# Nanobody replacements against a bacterial OmdA domain protein

The surface this nanobody covers on the bacterial OmdA domain containing protein takes in the N-terminal strand, the helix after it, and neighbouring strands and loops. Both the structures and the binding effects come from computer models of the interface, not from measurement.

Target sequence: MTENALVLADVAAWRAWLAEHHDTARDVWLMIAKKNSRAATVTLDEALDEALCHGWIDSHRRAYDGDYYLQRYSPRTRRSPWSRINVAKAEALTSAGRMRPAGRAAVESAKTDGRWPT

Starting nanobody: EVQLVESGGGLVQPGGSLRLSCAASGFTFDYYATSWVRQAPGKGLEWIGRINGDGTTDYNPSLKSLVTISRDNSKNTLYLQMNSLRAEDTATYYCATLRVVYITEGLRYYWGQGTTVTVSS

Predicted complex (target, then binder):
Amino acid sequence: MTENALVLADVAAWRAWLAEHHDTARDVWLMIAKKNSRAATVTLDEALDEALCHGWIDSHRRAYDGDYYLQRYSPRTRRSPWSRINVAKAEALTSAGRMRPAGRAAVESAKTDGRWPT
Amino acid sequence: EVQLVESGGGLVQPGGSLRLSCAASGFTFDYYATSWVRQAPGKGLEWIGRINGDGTTDYNPSLKSLVTISRDNSKNTLYLQMNSLRAEDTATYYCATLRVVYITEGLRYYWGQGTTVTVSS
Repeated sequence: MTENALVLADVAAWRAWLAEHHDTARDVWLMIAKKNSRAATVTLDEALDEALCHGWIDSHRRAYDGDYYLQRYSPRTRRSPWSRINVAKAEALTSAGRMRPAGRAAVESAKTDGRWPT
Repeated sequence: EVQLVESGGGLVQPGGSLRLSCAASGFTFDYYATSWVRQAPGKGLEWIGRINGDGTTDYNPSLKSLVTISRDNSKNTLYLQMNSLRAEDTATYYCATLRVVYITEGLRYYWGQGTTVTVSS
């Protein structure tokens, strides 16, 4: 369990963090504002889309308080499964030209070793 | 070192306008939302509003028509424009940001020292 979490204000901040750290960091926890909170953070959907662009994936989620929860992100491994939802997201991100080299490599790896649903 | 320094306070007549500044240093300003909060003498803290790194804002509904928050990321500076000021707007005005949470220690906001606005004839 990590001792801290980042409170990133928007997806641009998360994108910049991933661009800088995606190939060296082991994981990160993000504070995510709950839907009805007045708190401002990158949203859950934005965070996953950008993680996929860099070959990262969400995993554990933890309660925190009435305004936030914690969401963990980490690099995909060769054992990371691909859900049909995440396949669809990755395909949409590719079509939009948003996939970064690390994200494309993660998709190609999954296709090569049978983790990409047909 | 994380620092937030407010300035621009002073004496203003009722009906007047004032722009406050908050200079940020020691962290990546663009990554984090920053808020304005005020405290009138003898009162609790009142949240004014927040601005995200991309310039989008959220305001206290009771103050929304009176204030505008903006930022200039090239100068690491946050602004609060206040118009049609009244005596009840007399307060110390602070900027504050939440950047990192130590999960076992709770939320840790970084606050400026505040700048005082006095609205008086």

Numbering runs sequentially along each chain rather than by an antibody scheme. Every replacement is in the binder, and each candidate is built on the current lead and compared with it.

## Asn52 to Lys

The Asn52 to Lys candidate is expected to bind far more strongly than the start. The starting design has no reliable docking position, whereas Lys52 in CDR2 rests against target Ala9 and Ala40. Its long methylene chain plausibly suits these small nonpolar residues. This becomes the current lead.

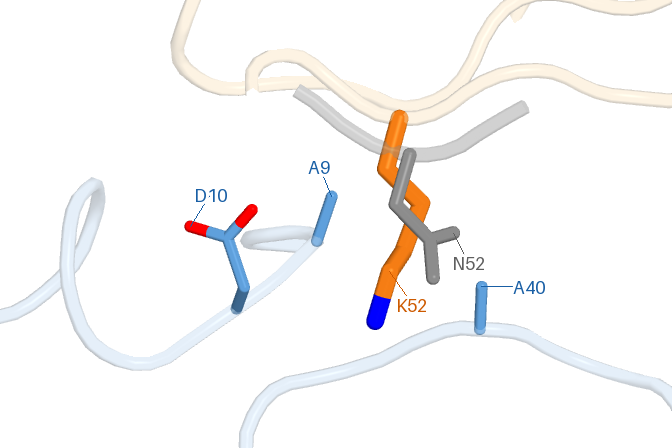
Asn52 to Lys, with the old side chain gray, the new one orange, and target Ala9, Asp10 and Ala40 blue. Throughout, dashed lines are the polar contacts of just the one model drawn; the text counts only contacts that most of the models share.

## Ala33 to Phe

Changing Ala33 to Phe severely compromises predicted affinity. Ala33 in CDR1 only grazes target Ala9 and Ala40, and with Phe no convincing complex forms. The rigid ring may fit poorly here.

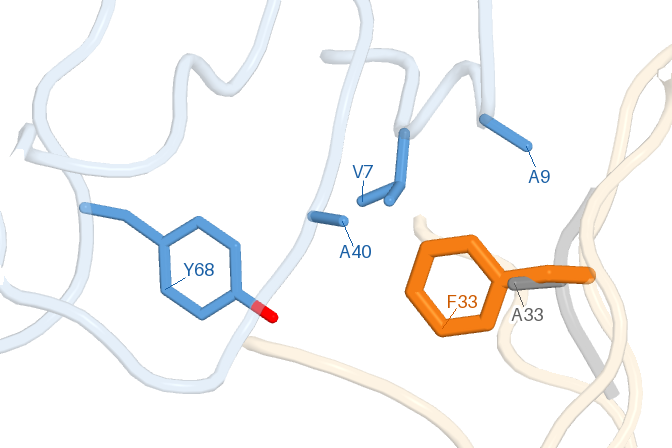
Ala33 to Phe, with target Val7, Ala9, Ala40 and Tyr68.

## Ala33 to Leu

All told, the Ala33 to Leu candidate is modelled to bind far more weakly. Alanine's light contact with target Ala9 and Ala40 gives way to an uncertain placement, suggesting that this lead accommodates extra bulk here poorly.

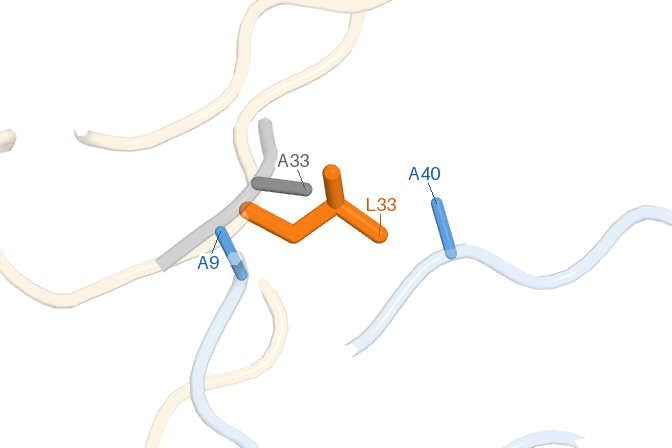
Ala33 to Leu, with target Ala9 and Ala40.

## Tyr31 to Asn

With Tyr31 to Asn, the computed complex is much less tight. Tyr31 lies against target Leu8, Ala13, Ala16 and Trp17, and its backbone hydrogen-bonds to that of Ala9. Small, polar Asn probably cannot cover this hydrophobic patch, and docking becomes unreliable.

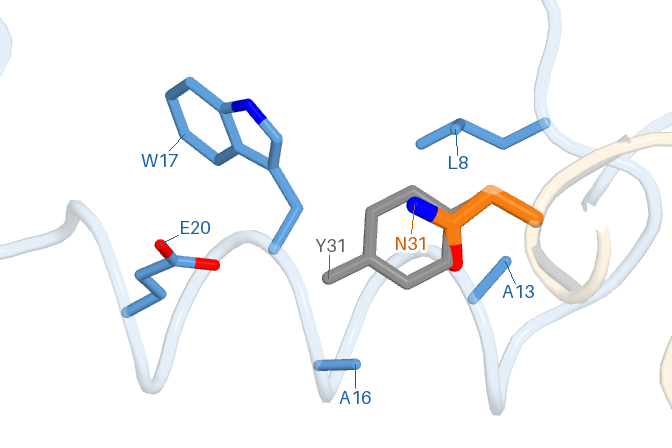
Tyr31 to Asn, with target Leu8, Ala13, Ala16, Trp17 and Glu20.

## Tyr102 to Gly

For the binder carrying Tyr102 to Gly, predicted association is strongly disfavored. Tyr102 contacts target Asn4, while the Gly candidate has no settled binding mode. Besides removing the ring, glycine may make CDR3 too flexible.

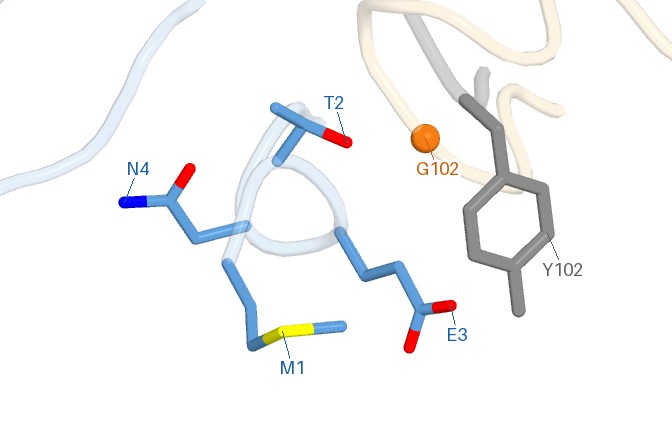
Tyr102 to Gly, with target Met1, Thr2, Glu3 and Asn4.

## Asp54 to Gly

The Asp54 to Gly candidate is expected to bind on par with the current lead. It removes a negative charge near target Asp10 and makes a backbone hydrogen bond to that residue. However, binder Asp58 and Tyr59 lose their salt bridge and hydrogen bond to target Arg38, so gains and losses may cancel. Asp54 stays.

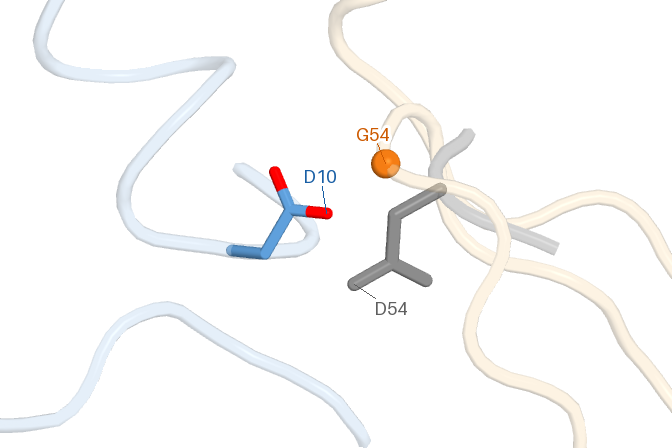
Asp54 to Gly, beside target Asp10.

## Asp30 to Arg

Changing Asp30 to Arg greatly boosts predicted affinity. Asp30 has no consistent contact, and Arg30 merely brushes target Ala13 and Ala16, which hardly explains the gain. The benefit may be indirect: the backbones of binder Gly53 and Asp54 now hydrogen-bond to target Asp10, although some packing is lost elsewhere. A positive charge may also suit a surface bearing Asp10 and Glu20. Arg30 joins the lead.

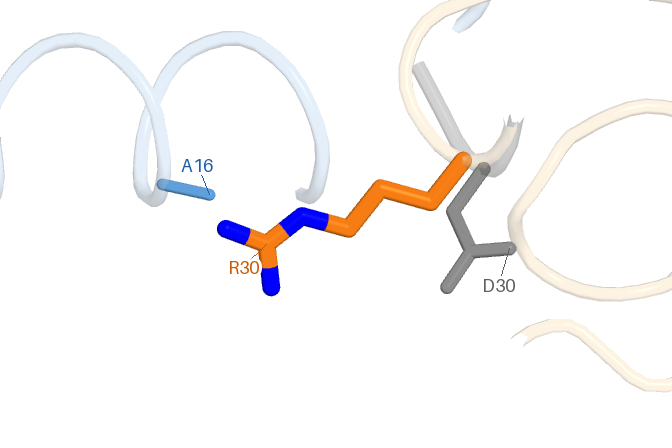
Asp30 to Arg, beside target Ala16.

## Leu107 to Val

The Leu107 to Val candidate binds far more weakly in the model. Leu107 nestles among target Val7, Met31, Tyr64 and Tyr68, with a backbone hydrogen bond to Tyr64. Val only skims Tyr64, apparently too short to reach the rest. Binder Val100 also loses target Ala5 and Leu6, and binder Ile103 loses target Trp29.

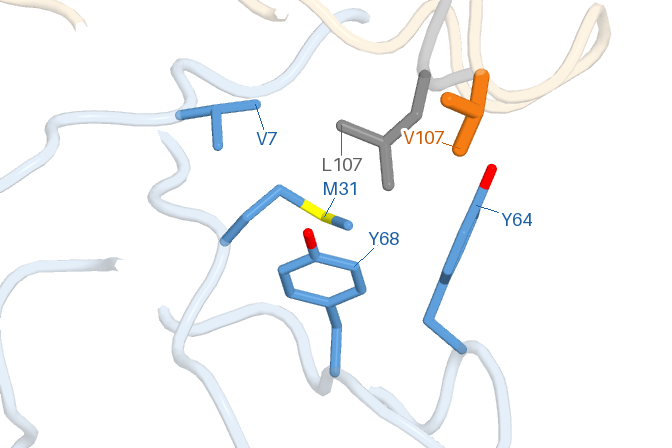
Leu107 to Val, with target Val7, Met31, Tyr64 and Tyr68.

## Gly53 to Ser

With Gly53 to Ser, the predicted complex is about as tight as the current lead's. Ser keeps the backbone hydrogen bond to target Asp10 and adds contact with Ala13. Binder Arg30 and Tyr31 gain polar links to target Glu20, but Tyr31 leaves target Ala13 and Lys52 leaves target Ala40, perhaps an even trade. Gly53 stays.

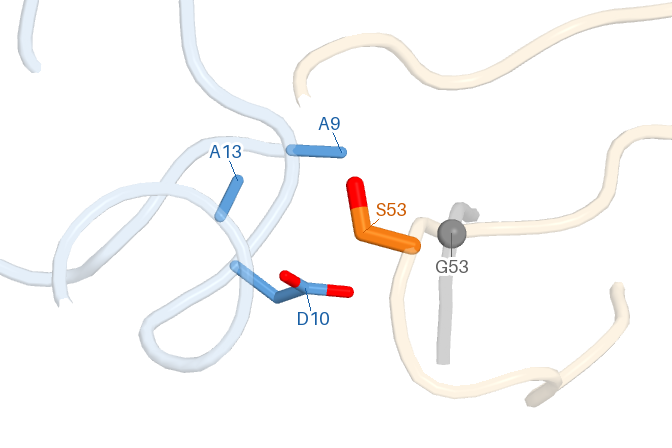
Gly53 to Ser, with target Ala9, Asp10 and Ala13.

## Ala33 to Leu and Tyr102 to Thr

For the binder carrying Ala33 to Leu and Tyr102 to Thr, computed association is favored over the current lead. Leu33 presses against target Ala40, which binder Arg50 and Lys52 no longer touch. Thr102 gives up tyrosine's contacts with target Thr2 and Asn4. Binder Leu98 and Ile103 gain packing against target Val7 and Ala5 respectively, while binder Val101 loses its backbone hydrogen bond to Ala5.

Leu33 alone fares badly in the earlier lead, so its effect seems to depend on context, possibly Thr102 or Arg30. Neither replacement can take sole credit, and both are carried forward.

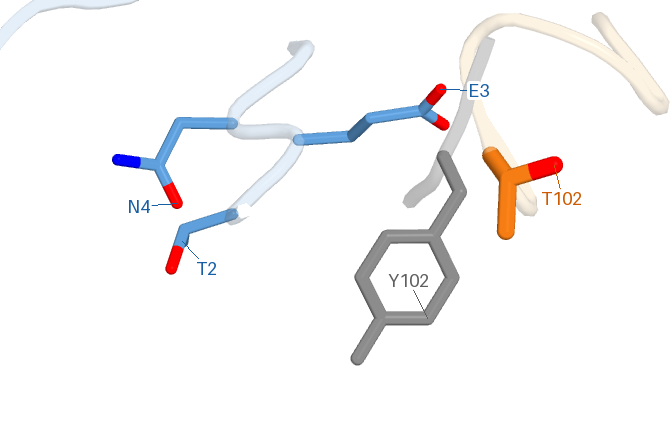
Tyr102 to Thr, with target Thr2, Glu3 and Asn4.

## Arg30 to Ser and Lys52 to Leu

The candidate with Arg30 to Ser and Lys52 to Leu is expected to show much weaker binding. In the lead, Arg30 skims the target helix and Lys52 lies against target Ala9 and Asp10. With both positive charges gone, no dependable pose emerges, though this pair alone cannot show which matters.

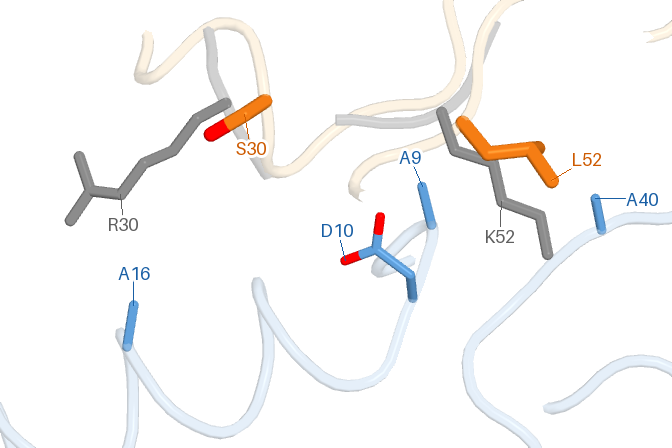
Arg30 to Ser and Lys52 to Leu, laid onto the earlier design's pose, with target Ala9, Asp10, Ala16 and Ala40.

## Lys52 to Leu

On its own, Lys52 to Leu sharply compromises predicted affinity. Contact with target Ala9 and Asp10 again gives way to uncertain docking. Since Asn also does poorly here, the site probably needs lysine's combination of reach and positive charge.

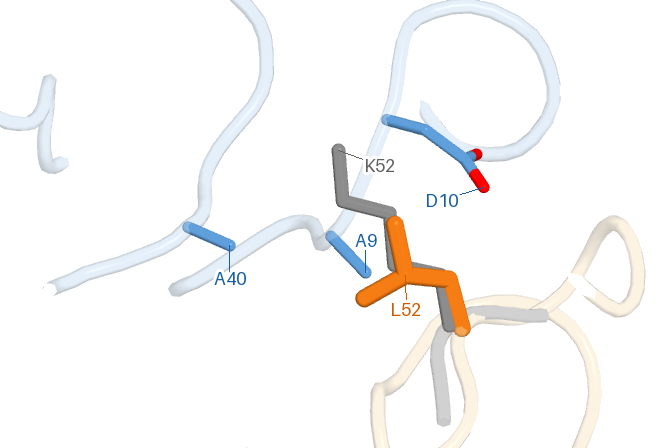
Lys52 to Leu, with target Ala9, Asp10 and Ala40.

## Asp54 to Lys and Gly106 to Tyr

Overall, the candidate with Asp54 to Lys and Gly106 to Tyr is modelled to bind far more weakly. Asp54 touches and hydrogen-bonds to target Asp10, while Gly106 grazes target Met31 and Tyr64. Reversing the charge looks attractive, yet the candidate docks unreliably. Tyr106 may crowd the interface, but the two effects cannot be separated.

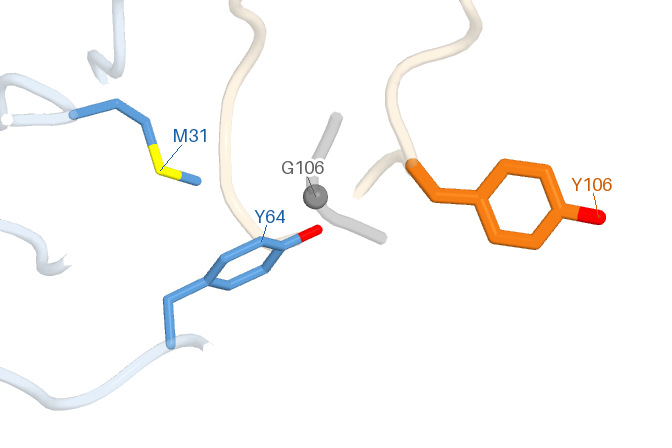
Gly106 to Tyr, laid onto the earlier design's pose, with target Met31 and Tyr64.

## Tyr32 to Leu and Leu107 to Met

With Tyr32 to Leu and Leu107 to Met, the computed complex is much less tight. Both original residues touch target Val7, and Leu107 also meets target Met31, Tyr64 and Tyr68. The replacements are hydrophobic but yield no clear pose, suggesting that shape matters at one or both sites.

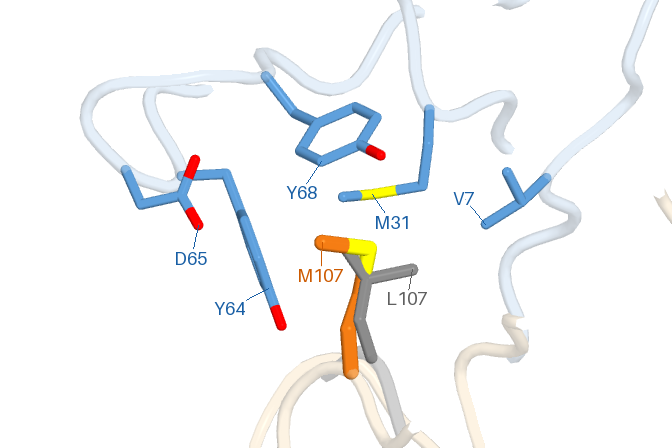
Leu107 to Met, with target Val7, Met31, Tyr64, Asp65 and Tyr68.

## Gly53 to Tyr and Ile103 to Ala

For the binder carrying Gly53 to Tyr and Ile103 to Ala, predicted association is heavily disfavored. Gly53 hydrogen-bonds to target Asp10, and Ile103 covers target Glu3, Ala5 and Trp29. The candidate has no trustworthy placement, which could reflect crowding at 53, lost packing at 103, or both.

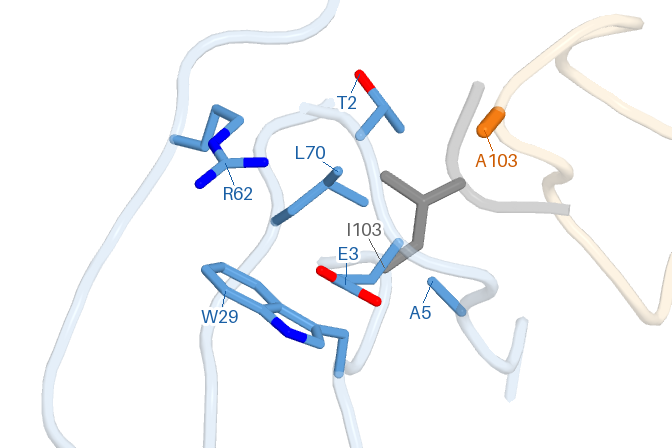
Ile103 to Ala, with target Thr2, Glu3, Ala5, Trp29, Arg62 and Leu70.

## Thr104 to Ser

The Thr104 to Ser candidate is expected to bind about as well as the current lead. Neither residue holds a lasting target contact, so the methyl group appears dispensable. Thr104 stays.

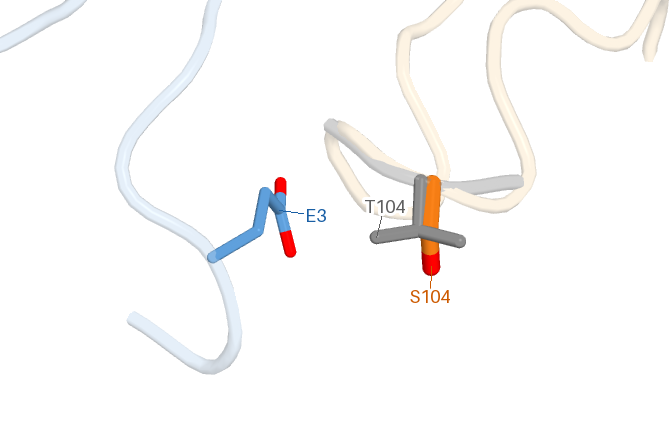
Thr104 to Ser, with target Glu3.

## Thr102 to Gly and Glu105 to Gly

Combining Thr102 to Gly and Glu105 to Gly greatly reduces predicted affinity. Position 102 gains a backbone hydrogen bond to target Glu3, and 105 still just brushes target Tyr64, so the contacts do not explain the drop. Added loop flexibility is one possibility.

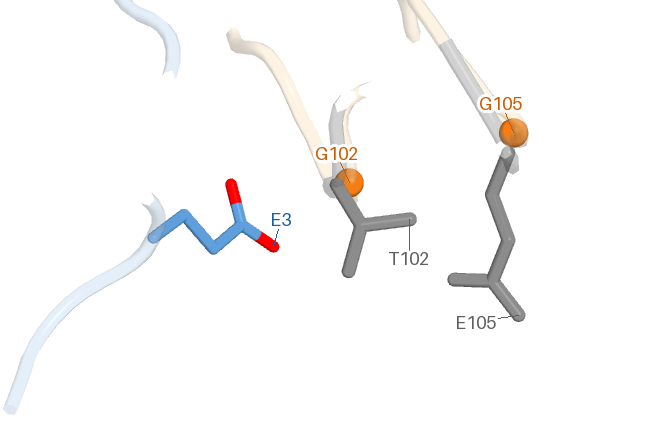
Thr102 to Gly and Glu105 to Gly, with target Glu3.

## Tyr31 to Val and Val100 to Leu

All told, the candidate with Tyr31 to Val and Val100 to Leu is computed to bind far more weakly. Tyr31 covers target Leu8, Ala13 and Trp17, while Val100 fits against target Ala5, Leu6, Val7 and Met31. Altering both leaves no credible docking, and either could be responsible.

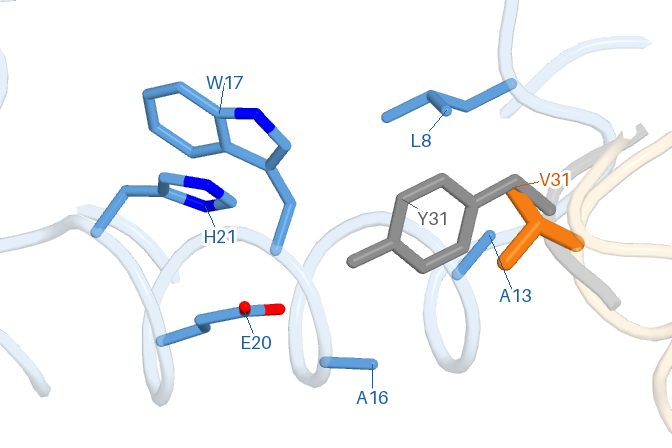
Tyr31 to Val, with target Leu8, Ala13, Ala16, Trp17, Glu20 and His21.

## Tyr31 to Ile

With Tyr31 to Ile, the predicted complex is far less tight. Ile still touches target Leu8 and Ala13 but loses Trp17 and the backbone hydrogen bond to Ala9. Binder Tyr32 and Gly53 also lose their holds on target Val7 and Asp10. Hydrophobicity alone seems a poor substitute for the ring.

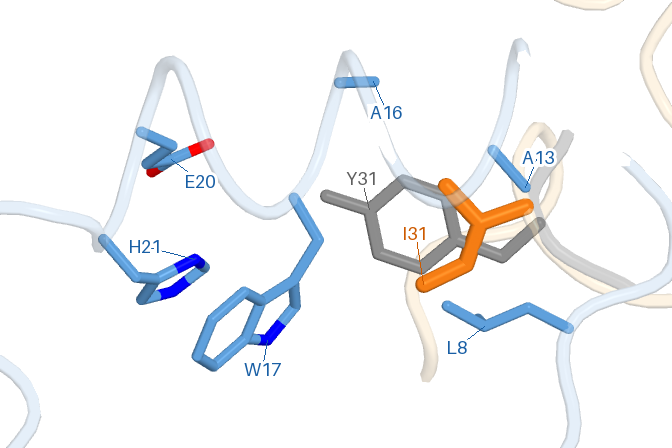
Tyr31 to Ile, with target Leu8, Ala13, Ala16, Trp17, Glu20 and His21.

## The final design and what the target favors

The best design carries Asp30 to Arg, Ala33 to Leu, Asn52 to Lys and Tyr102 to Thr. It has a confidently modelled interface and is predicted to bind far better than the start.

Final sequence: EVQLVESGGGLVQPGGSLRLSCAASGFTFRYYLTSWVRQAPGKGLEWIGRIKGDGTTDYNPSLKSLVTISRDNSKNTLYLQMNSLRAEDTATYYCATLRVVTITEGLRYYWGQGTTVTVSS

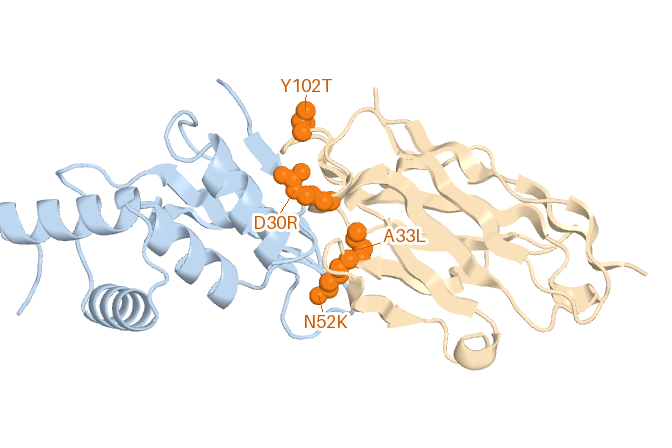
The final complex, with the target pale blue, the binder pale orange, and side chains that differ from the start as orange spheres.

The predictions favor closely fitted hydrophobic contacts. Binder Tyr31 supplies an aromatic ring for target Leu8, Ala13 and Trp17, and binder Leu107 reaches into the cluster of target Val7, Met31, Tyr64 and Tyr68. Binder Tyr32, Leu98, Val100 and Ile103 cover the target's N-terminal strand, though none is tested alone.

Around target Asp10, they favor a long, positive Lys at binder position 52 and a small residue at 53 that keeps its backbone hydrogen bond. Arg is preferred to Asp at 30, and Leu33 is supported only alongside Arg30 and Thr102. The binder changes to avoid are smaller residues at 31, Leu or Asn at 52, Val at 107, Gly at 102, and added bulk at 33 without regard to the surrounding sequence.